# Design review: a nanobody against a bacterial methyltransferase

Target, Protein-L-isoaspartate O-methyltransferase from Acetobacteraceae: MDEDERPMNFADARKWMVDGQIRPNKVTDLRISNAMLELPRHLFVPPAQAPRAHADEDVPLGNGRVLMQPMMQARLVQLAEVREGESVLILGAGTGYLAALIARLGARVTAVENDASLIALGRKALAETSVAPGTLQLVEGVLAEGGPAGTTYDVIVIEGEVQFIPTAVSDRLAEGGRLVAVCRKPGRAGAAVLGRRAGGTFSVTEVFDCTTAPLPGFTPEPSFAL

Starting nanobody, numbered sequentially like the target: QVQLQESGGGLVQPGGSLRLSCAASGRISSSDLMSWFRQAPGKEREFVATAYGSRRPTFYADSVQGRFTVSRDNAKNTVYLQMNSLKPEDTAVYYCAILVKLGRTSSEIYWGQGTQVTVSS

Backbone model:
């Protein structure tokens, strides 16, 4: 029997995903690969999509939304350099898989999603997931408004492709903080970007080529453009 | 467009076996997933098993691993589900599905009409 045709359950699928997609693509933070081995990724997609949950592709969630492919999620989290105890804001959390991953790194996560059906699926998945109580909140909200008012974050993740980073979002980044996103400017290829706040200044650097599904609510408006 | 026809369902005693077949019409590529799902009364449709169109691992829900085997005959455009050691909790309508990737963010799922499997003493 060819090893490529061996029967696998979802735990085996997670090992297959990590060994085939994560480790070979220079994800060196073992906390990330360990979390991805443990988190039941198939629960974070619609049941009909479960067979596709561990493939190296974006998984459709409905309404133009996706669960981002495993390697890109892992690389974005690594780029953010999340430290234990840090506060993390996730915009466009979908069903909360990435939020659960980051919470397992020891962060305190606020995950904002505007699609109520994705929130409902995510709450169901999280109920079956080993995440420490009080380390993760999945909340309904307007994505481009930058999370709950009056709060700054050590890390911000925009989980989807955006044309720009609104000032309302970047203003929520604490001094010394990091923002990661997938940005696609008109007429250009998409890229993973790293934003930093240092000396009161927010700056953004393109780091590697990256494309995914557009995140709704980050379209240019006259009073809110970057 | 793909159309699917399941067959092979029926009544069986606990510990028995059944073999389901799903014949597909239309174009199916080697990258498509041919899968079995099931839906018991009052429950949501759940994943059972899947095979790729190429040489890749087959996947199973925990509840059926070791008892069920999915296989594919590409020449006949047919997927099979061999169900052994059947239990009453395997009672459900079994659906064949083909998951077709249309683009980065889109896919289509084509469902069969379902075939009833009943496991009772």

Every structure, contact and binding outcome below was computed, and none has been measured.

## 1. R55->S/R104->G/T105->N

In the starting design, CDR2 residue R55 formed salt bridges with target D2 and E5. In CDR3, R104 lay against D58, T211 and T212, and T105 against V66 and A213. With all three swaps, predicted binding was much weaker, so the start remained the current lead. The model found no dependable placement for the new side chains. Losing two positive charges near acidic target residues may have contributed.

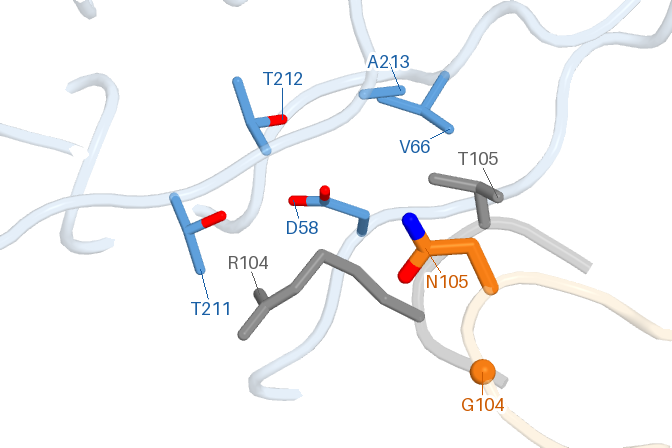
R104->G and T105->N near target D58, V66, T211, T212 and A213, with the old side chains gray, the new ones orange and the target blue. In every panel, a dashed line is a polar contact in that particular model; the text goes by what most predictions agree on, which may be fewer bonds.

## 2. L33->N/T50->V/I109->L

L33 in CDR1 rested on target P51 and R52, T50 in CDR2 touched P51, and I109 in CDR3 sat against A48. This candidate came out far behind in the prediction, and the lead did not change. Its binding arrangement was too uncertain to read new contacts. One plausible factor is N33, which puts a polar group where leucine had made a greasy contact with P51.

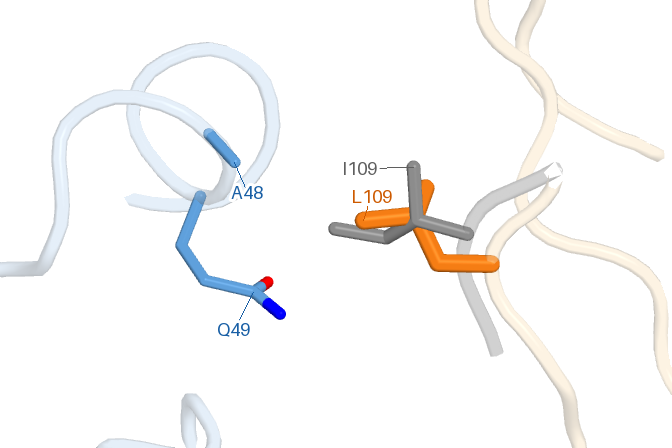
I109->L beside target A48 and Q49, laid onto the earlier design's pose.

## 3. T50->I/P57->K/R104->K

T50 touched target P51, P57 in CDR2 lay against D4 and M8, and R104 again covered D58, T211 and T212. Predicted affinity fell sharply, leaving the lead in place. No trustworthy set of new contacts emerged. Charge offers no simple explanation, since K104 keeps arginine's positive charge and K57 would sit near acidic D4.

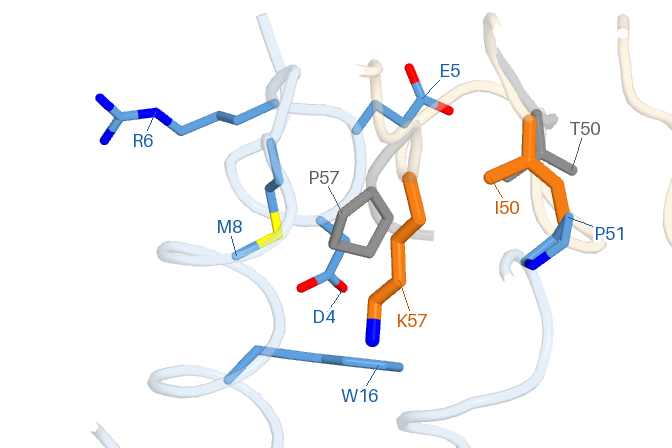
T50->I and P57->K near target D4, E5, R6, M8 and P51, laid onto the earlier design's pose.

## 4. T58->N/F59->S

Both residues sit in CDR2. T58 paired backbone to backbone with target R6 and M8, while the F59 ring lay against M8 and A13. The double swap is expected to be a much weaker binder and was not carried forward. The modelled pose was again unreliable. Serine's small, polar side chain probably cannot replace the broad hydrophobic contact of phenylalanine.

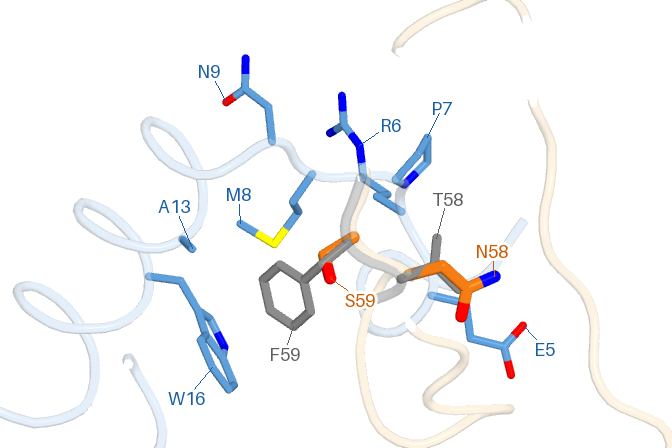
T58->N and F59->S near target R6, M8, N9 and A13, laid onto the earlier design's pose.

## 5. L99->I/T105->Y

Both positions are in CDR3. L99 touched target P51 and made a backbone H-bond to R52; T105 lay against V66 and A213. Predicted binding was stronger, and this candidate became the current lead. Y105 now reached D58, V66, T212, A213 and P214, and its side chain formed an H-bond to the backbone of T212. I99 made only slight contact with A48, Q49 and R52. Tyrosine's larger aromatic ring and hydroxyl probably helped, though L99->I was not tested apart.

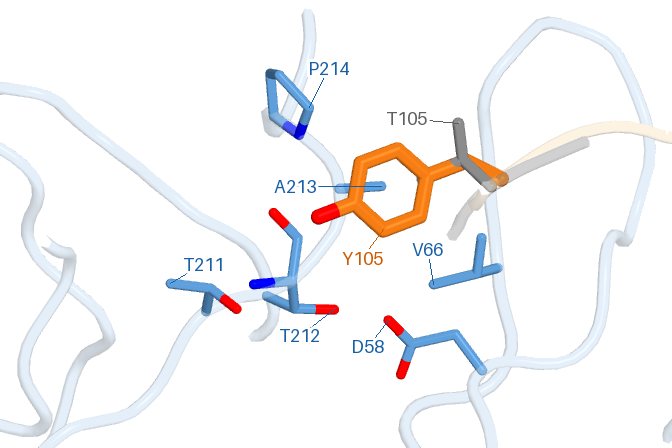
T105->Y near target D58, V66, T212, A213 and P214.

## 6. Y52->F/P57->F/S107->D

In the new lead, the Y52 side chain in CDR2 had an H-bond to the backbone of target P51, and P57 touched M8. S107 in CDR3 had an H-bond to Q49 and lay against P60. The triple swap came out ahead in the prediction and took over as the lead. F52 kept only a light touch on P51, but F57 covered R6 and M8. D107 kept the contacts to Q49 and P60 and added a salt bridge with R52. That pairing of opposite charges is a likely contributor, but the swaps' effects cannot be separated.

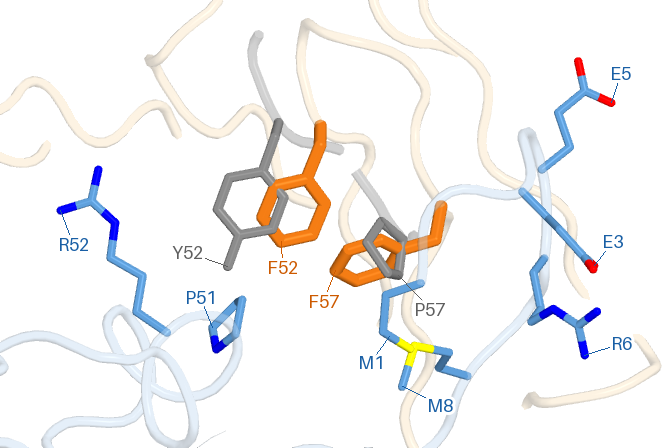
Y52->F and P57->F near target R6, M8, P51 and R52.

## 7. R55->Q/F57->E/D107->W

By this point R55 had no steady target contact. F57 lay on target R6 and M8, and D107 held Q49, R52 and P60. Predicted affinity dropped by a wide margin, so the lead stayed. The model gave no clear view of the replacements. Tryptophan is uncharged and cannot maintain D107's salt bridge with R52, which may be part of the cost.

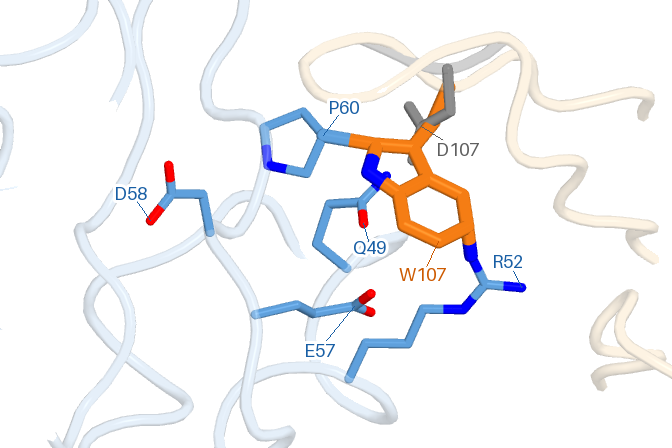
D107->W near target Q49, R52, E57, D58 and P60.

## 8. L33->I/F59->V/Y105->L

L33 now touched target R52 alone. F59 contacted M8, N9, F10, A13 and P51, while Y105 spanned D58, V66, T212 and A213 and held its H-bond to T212. This is expected to be a far weaker binder, and it was set aside. Its contacts could not be assigned with confidence. Both V59 and L105 replace aromatic rings, and leucine also lacks the hydroxyl needed for tyrosine's H-bond.

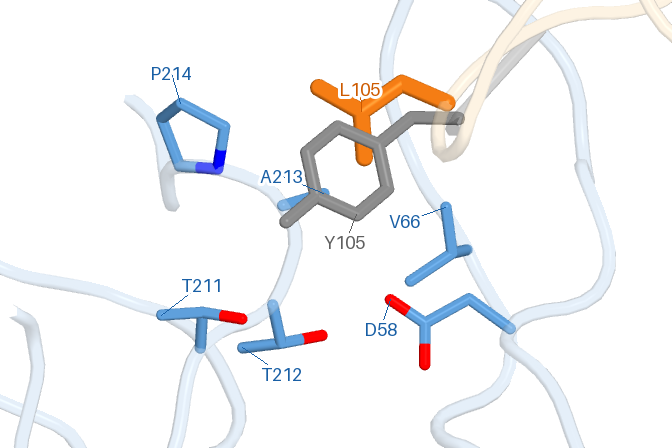
Y105->L near target D58, V66, T212, A213 and P214.

## 9. S35->M/T58->M/F59->V

S35 in CDR1 only grazed target P51. T58 held its backbone pairing with R6 and M8, and F59 had the same broad contact as before. Predicted binding was weaker, and the lead was kept. M35 gained contact with P51 and M58 with E5, while the backbone pairing survived. V59, however, touched only F10. The smaller side chain's lost coverage may have outweighed those gains.

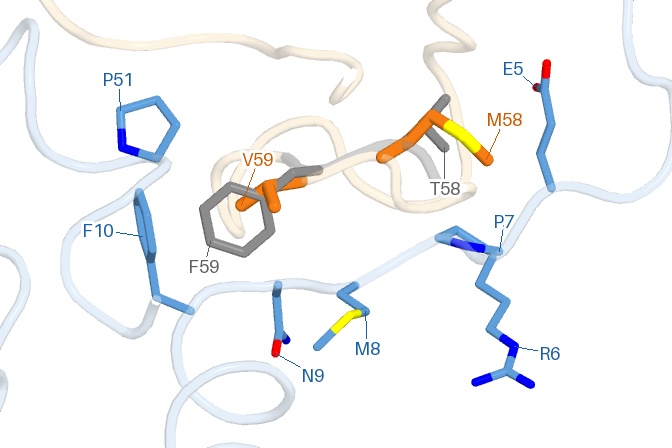
T58->M and F59->V near target E5, R6, M8, F10 and P51.

## 10. L33->I/I99->D/Y105->T

L33 touched target R52, I99 lightly met A48, Q49 and R52, and Y105 kept its broad contact and H-bond. The combination fell far behind in the prediction, so the lead held. D99 gained a salt bridge with R52 and an H-bond to Q49, yet the binder shifted and E44 lost its salt bridge with K124. T105 still touched D58, T212 and A213, but not V66, and had no H-bond to T212. Losing the tyrosine ring may have mattered, but the contacts do not settle the cause.

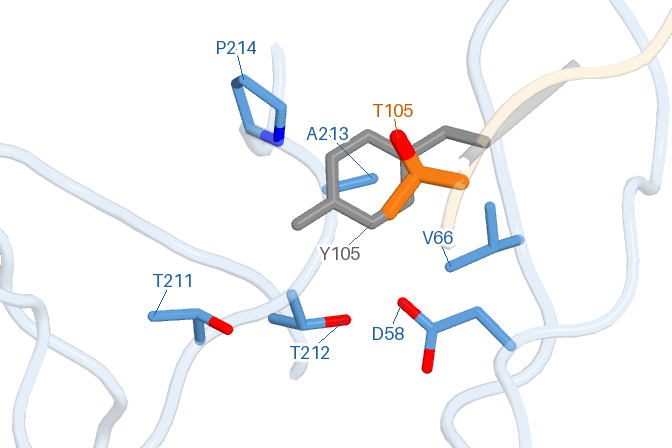
Y105->T near target D58, V66, T212, A213 and P214.

## 11. L33->I/E108->D/I109->V

L33 touched target R52, E108 in CDR3 had no steady target contact, and I109 lay against A48. Predicted affinity rose, making this the current lead. I33 and V109 kept the contacts of the residues they replaced, D108 still had none, and unchanged I99 now rested on Q49. All three swaps are chemically conservative, and the contacts scarcely explain the gain.

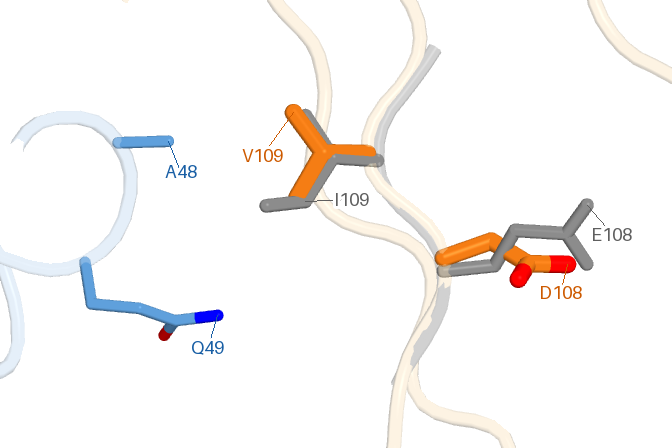
E108->D and I109->V near target A48 and Q49.

## 12. I99->G/Y105->T

I99 rested on target Q49, and Y105 still covered D58, V66, T212 and A213 with its H-bond to T212. With both swaps, predicted binding was much weaker, and the lead did not move. The binder shifted: T105 had no steady contact, G99 made a backbone H-bond to R52, and D62 and Q65 lost their H-bonds to N9. Replacing two larger side chains with small ones probably left less to hold the loop in place.

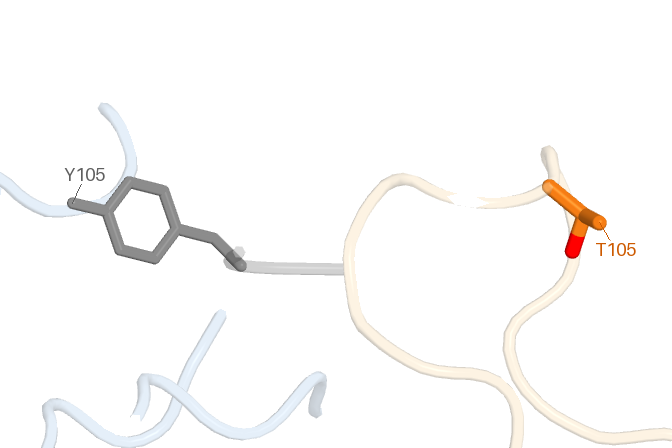
Y105->T with the old binder laid onto the new pose, where no target residue is close enough to be drawn.

## 13. F57->L/S106->M/D107->S

F57 lay on target R6 and M8, S106 in CDR3 grazed P60, and D107 held Q49, R52 and P60. This candidate is expected to be a weaker binder, so it was not adopted. L57 kept M8 but lost R6, M106 made slight contact with P60 and G64, and S107 retained only the H-bond to Q49. Serine has no charge to pair with R52, a likely part of the loss.

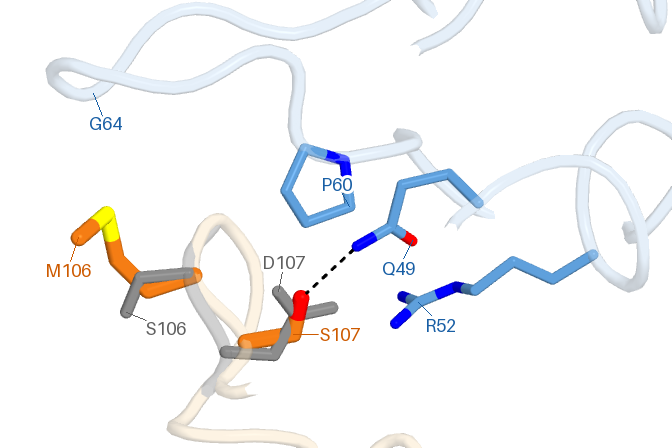
S106->M and D107->S near target Q49, R52, P60 and G64.

## 14. V100->I/G103->S

Neither CDR3 residue had a steady contact with the target. The prediction showed essentially no change, and the lead was retained. I100 and S103 also made no steady contact, which fits the flat result.

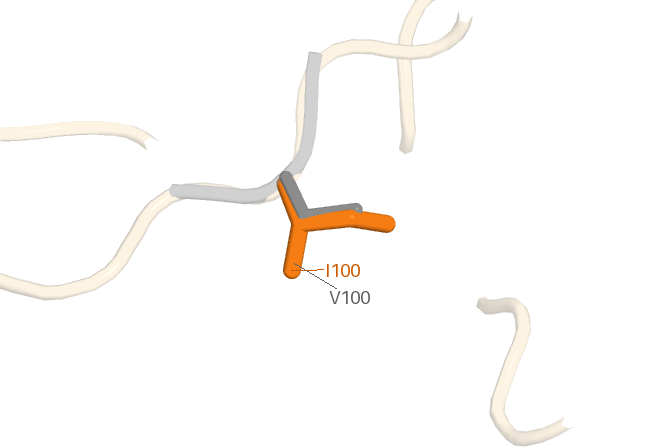
V100->I, with no target residue close enough to be drawn.

## 15. I33->V/Y105->V

I33 touched target R52, and Y105 had its familiar contacts with D58, V66, T212 and A213, plus the H-bond to T212. Predicted affinity fell steeply, and the lead stood. V33 still touched R52, but V105 reached only V66 and A213. Valine has neither tyrosine's ring nor its hydroxyl, a likely reason for the drop.

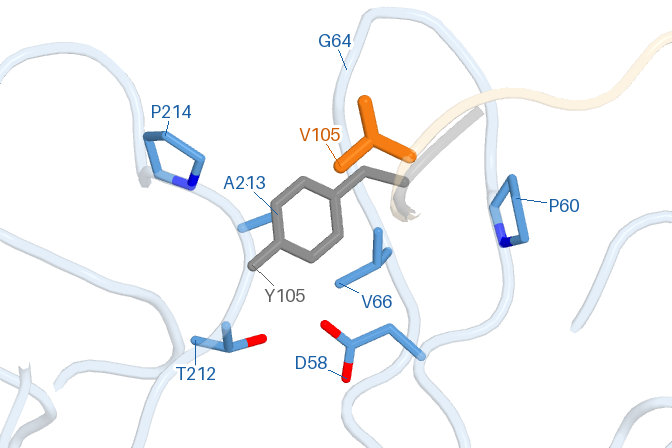
Y105->V near target D58, V66, T212, A213 and P214.

## The overall best

The candidate with L33->I/E108->D/I109->V, built on the two earlier gains, finished as the overall best. It is predicted to bind much more strongly than the start, with moderate confidence in its interface.

Final sequence: QVQLQESGGGLVQPGGSLRLSCAASGRISSSDIMSWFRQAPGKEREFVATAFGSRRFTFYADSVQGRFTVSRDNAKNTVYLQMNSLKPEDTAVYYCAIIVKLGRYSDDVYWGQGTQVTVSS

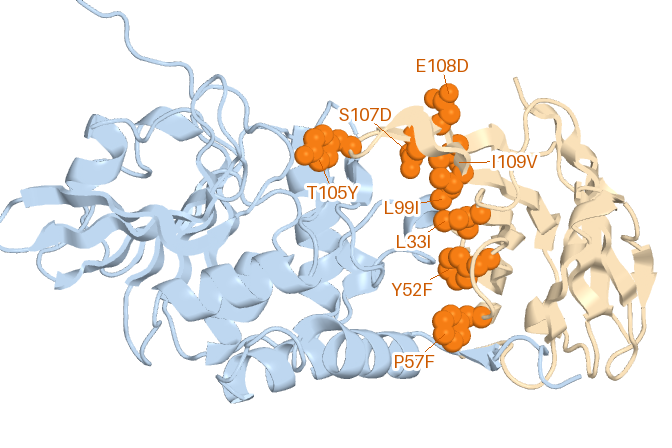
The whole final complex, with the target pale blue, the binder pale orange and the side chains that differ from the start as orange spheres.

## What this target wants from a binder

The predictions favor a CDR2 strand that pairs through its backbone with target R6 and M8, using R56, T58 and Y60. Beside it, F59 should stay large and aromatic to cover M8, F10, A13 and P51; every candidate with serine or valine there fell behind. Phenylalanine is also favored at 57, against R6 and M8, although its rivals were always tested alongside other swaps.

In CDR3, the most consistent preference is tyrosine at 105, for contact with D58, V66, T212 and A213 and an H-bond to T212. Leucine, threonine and valine all accompanied large predicted losses, but never alone. Aspartate at 107 suits R52 and Q49, while tryptophan and serine appeared in weaker combinations. Isoleucine is the favored choice at 99; aspartate and glycine there came with Y105->T, so their own effects remain unclear.

Small hydrophobic changes at 33 and 109 can be compatible with stronger predicted binding, but asparagine at 33 is a doubtful choice. Arginine at 104 is best left alone on present evidence. Positions 100 and 103 offer little leverage. Above all, the predictions advise against trading the aromatic contacts at 59 and 105 for smaller side chains, even when a swap adds a new contact elsewhere.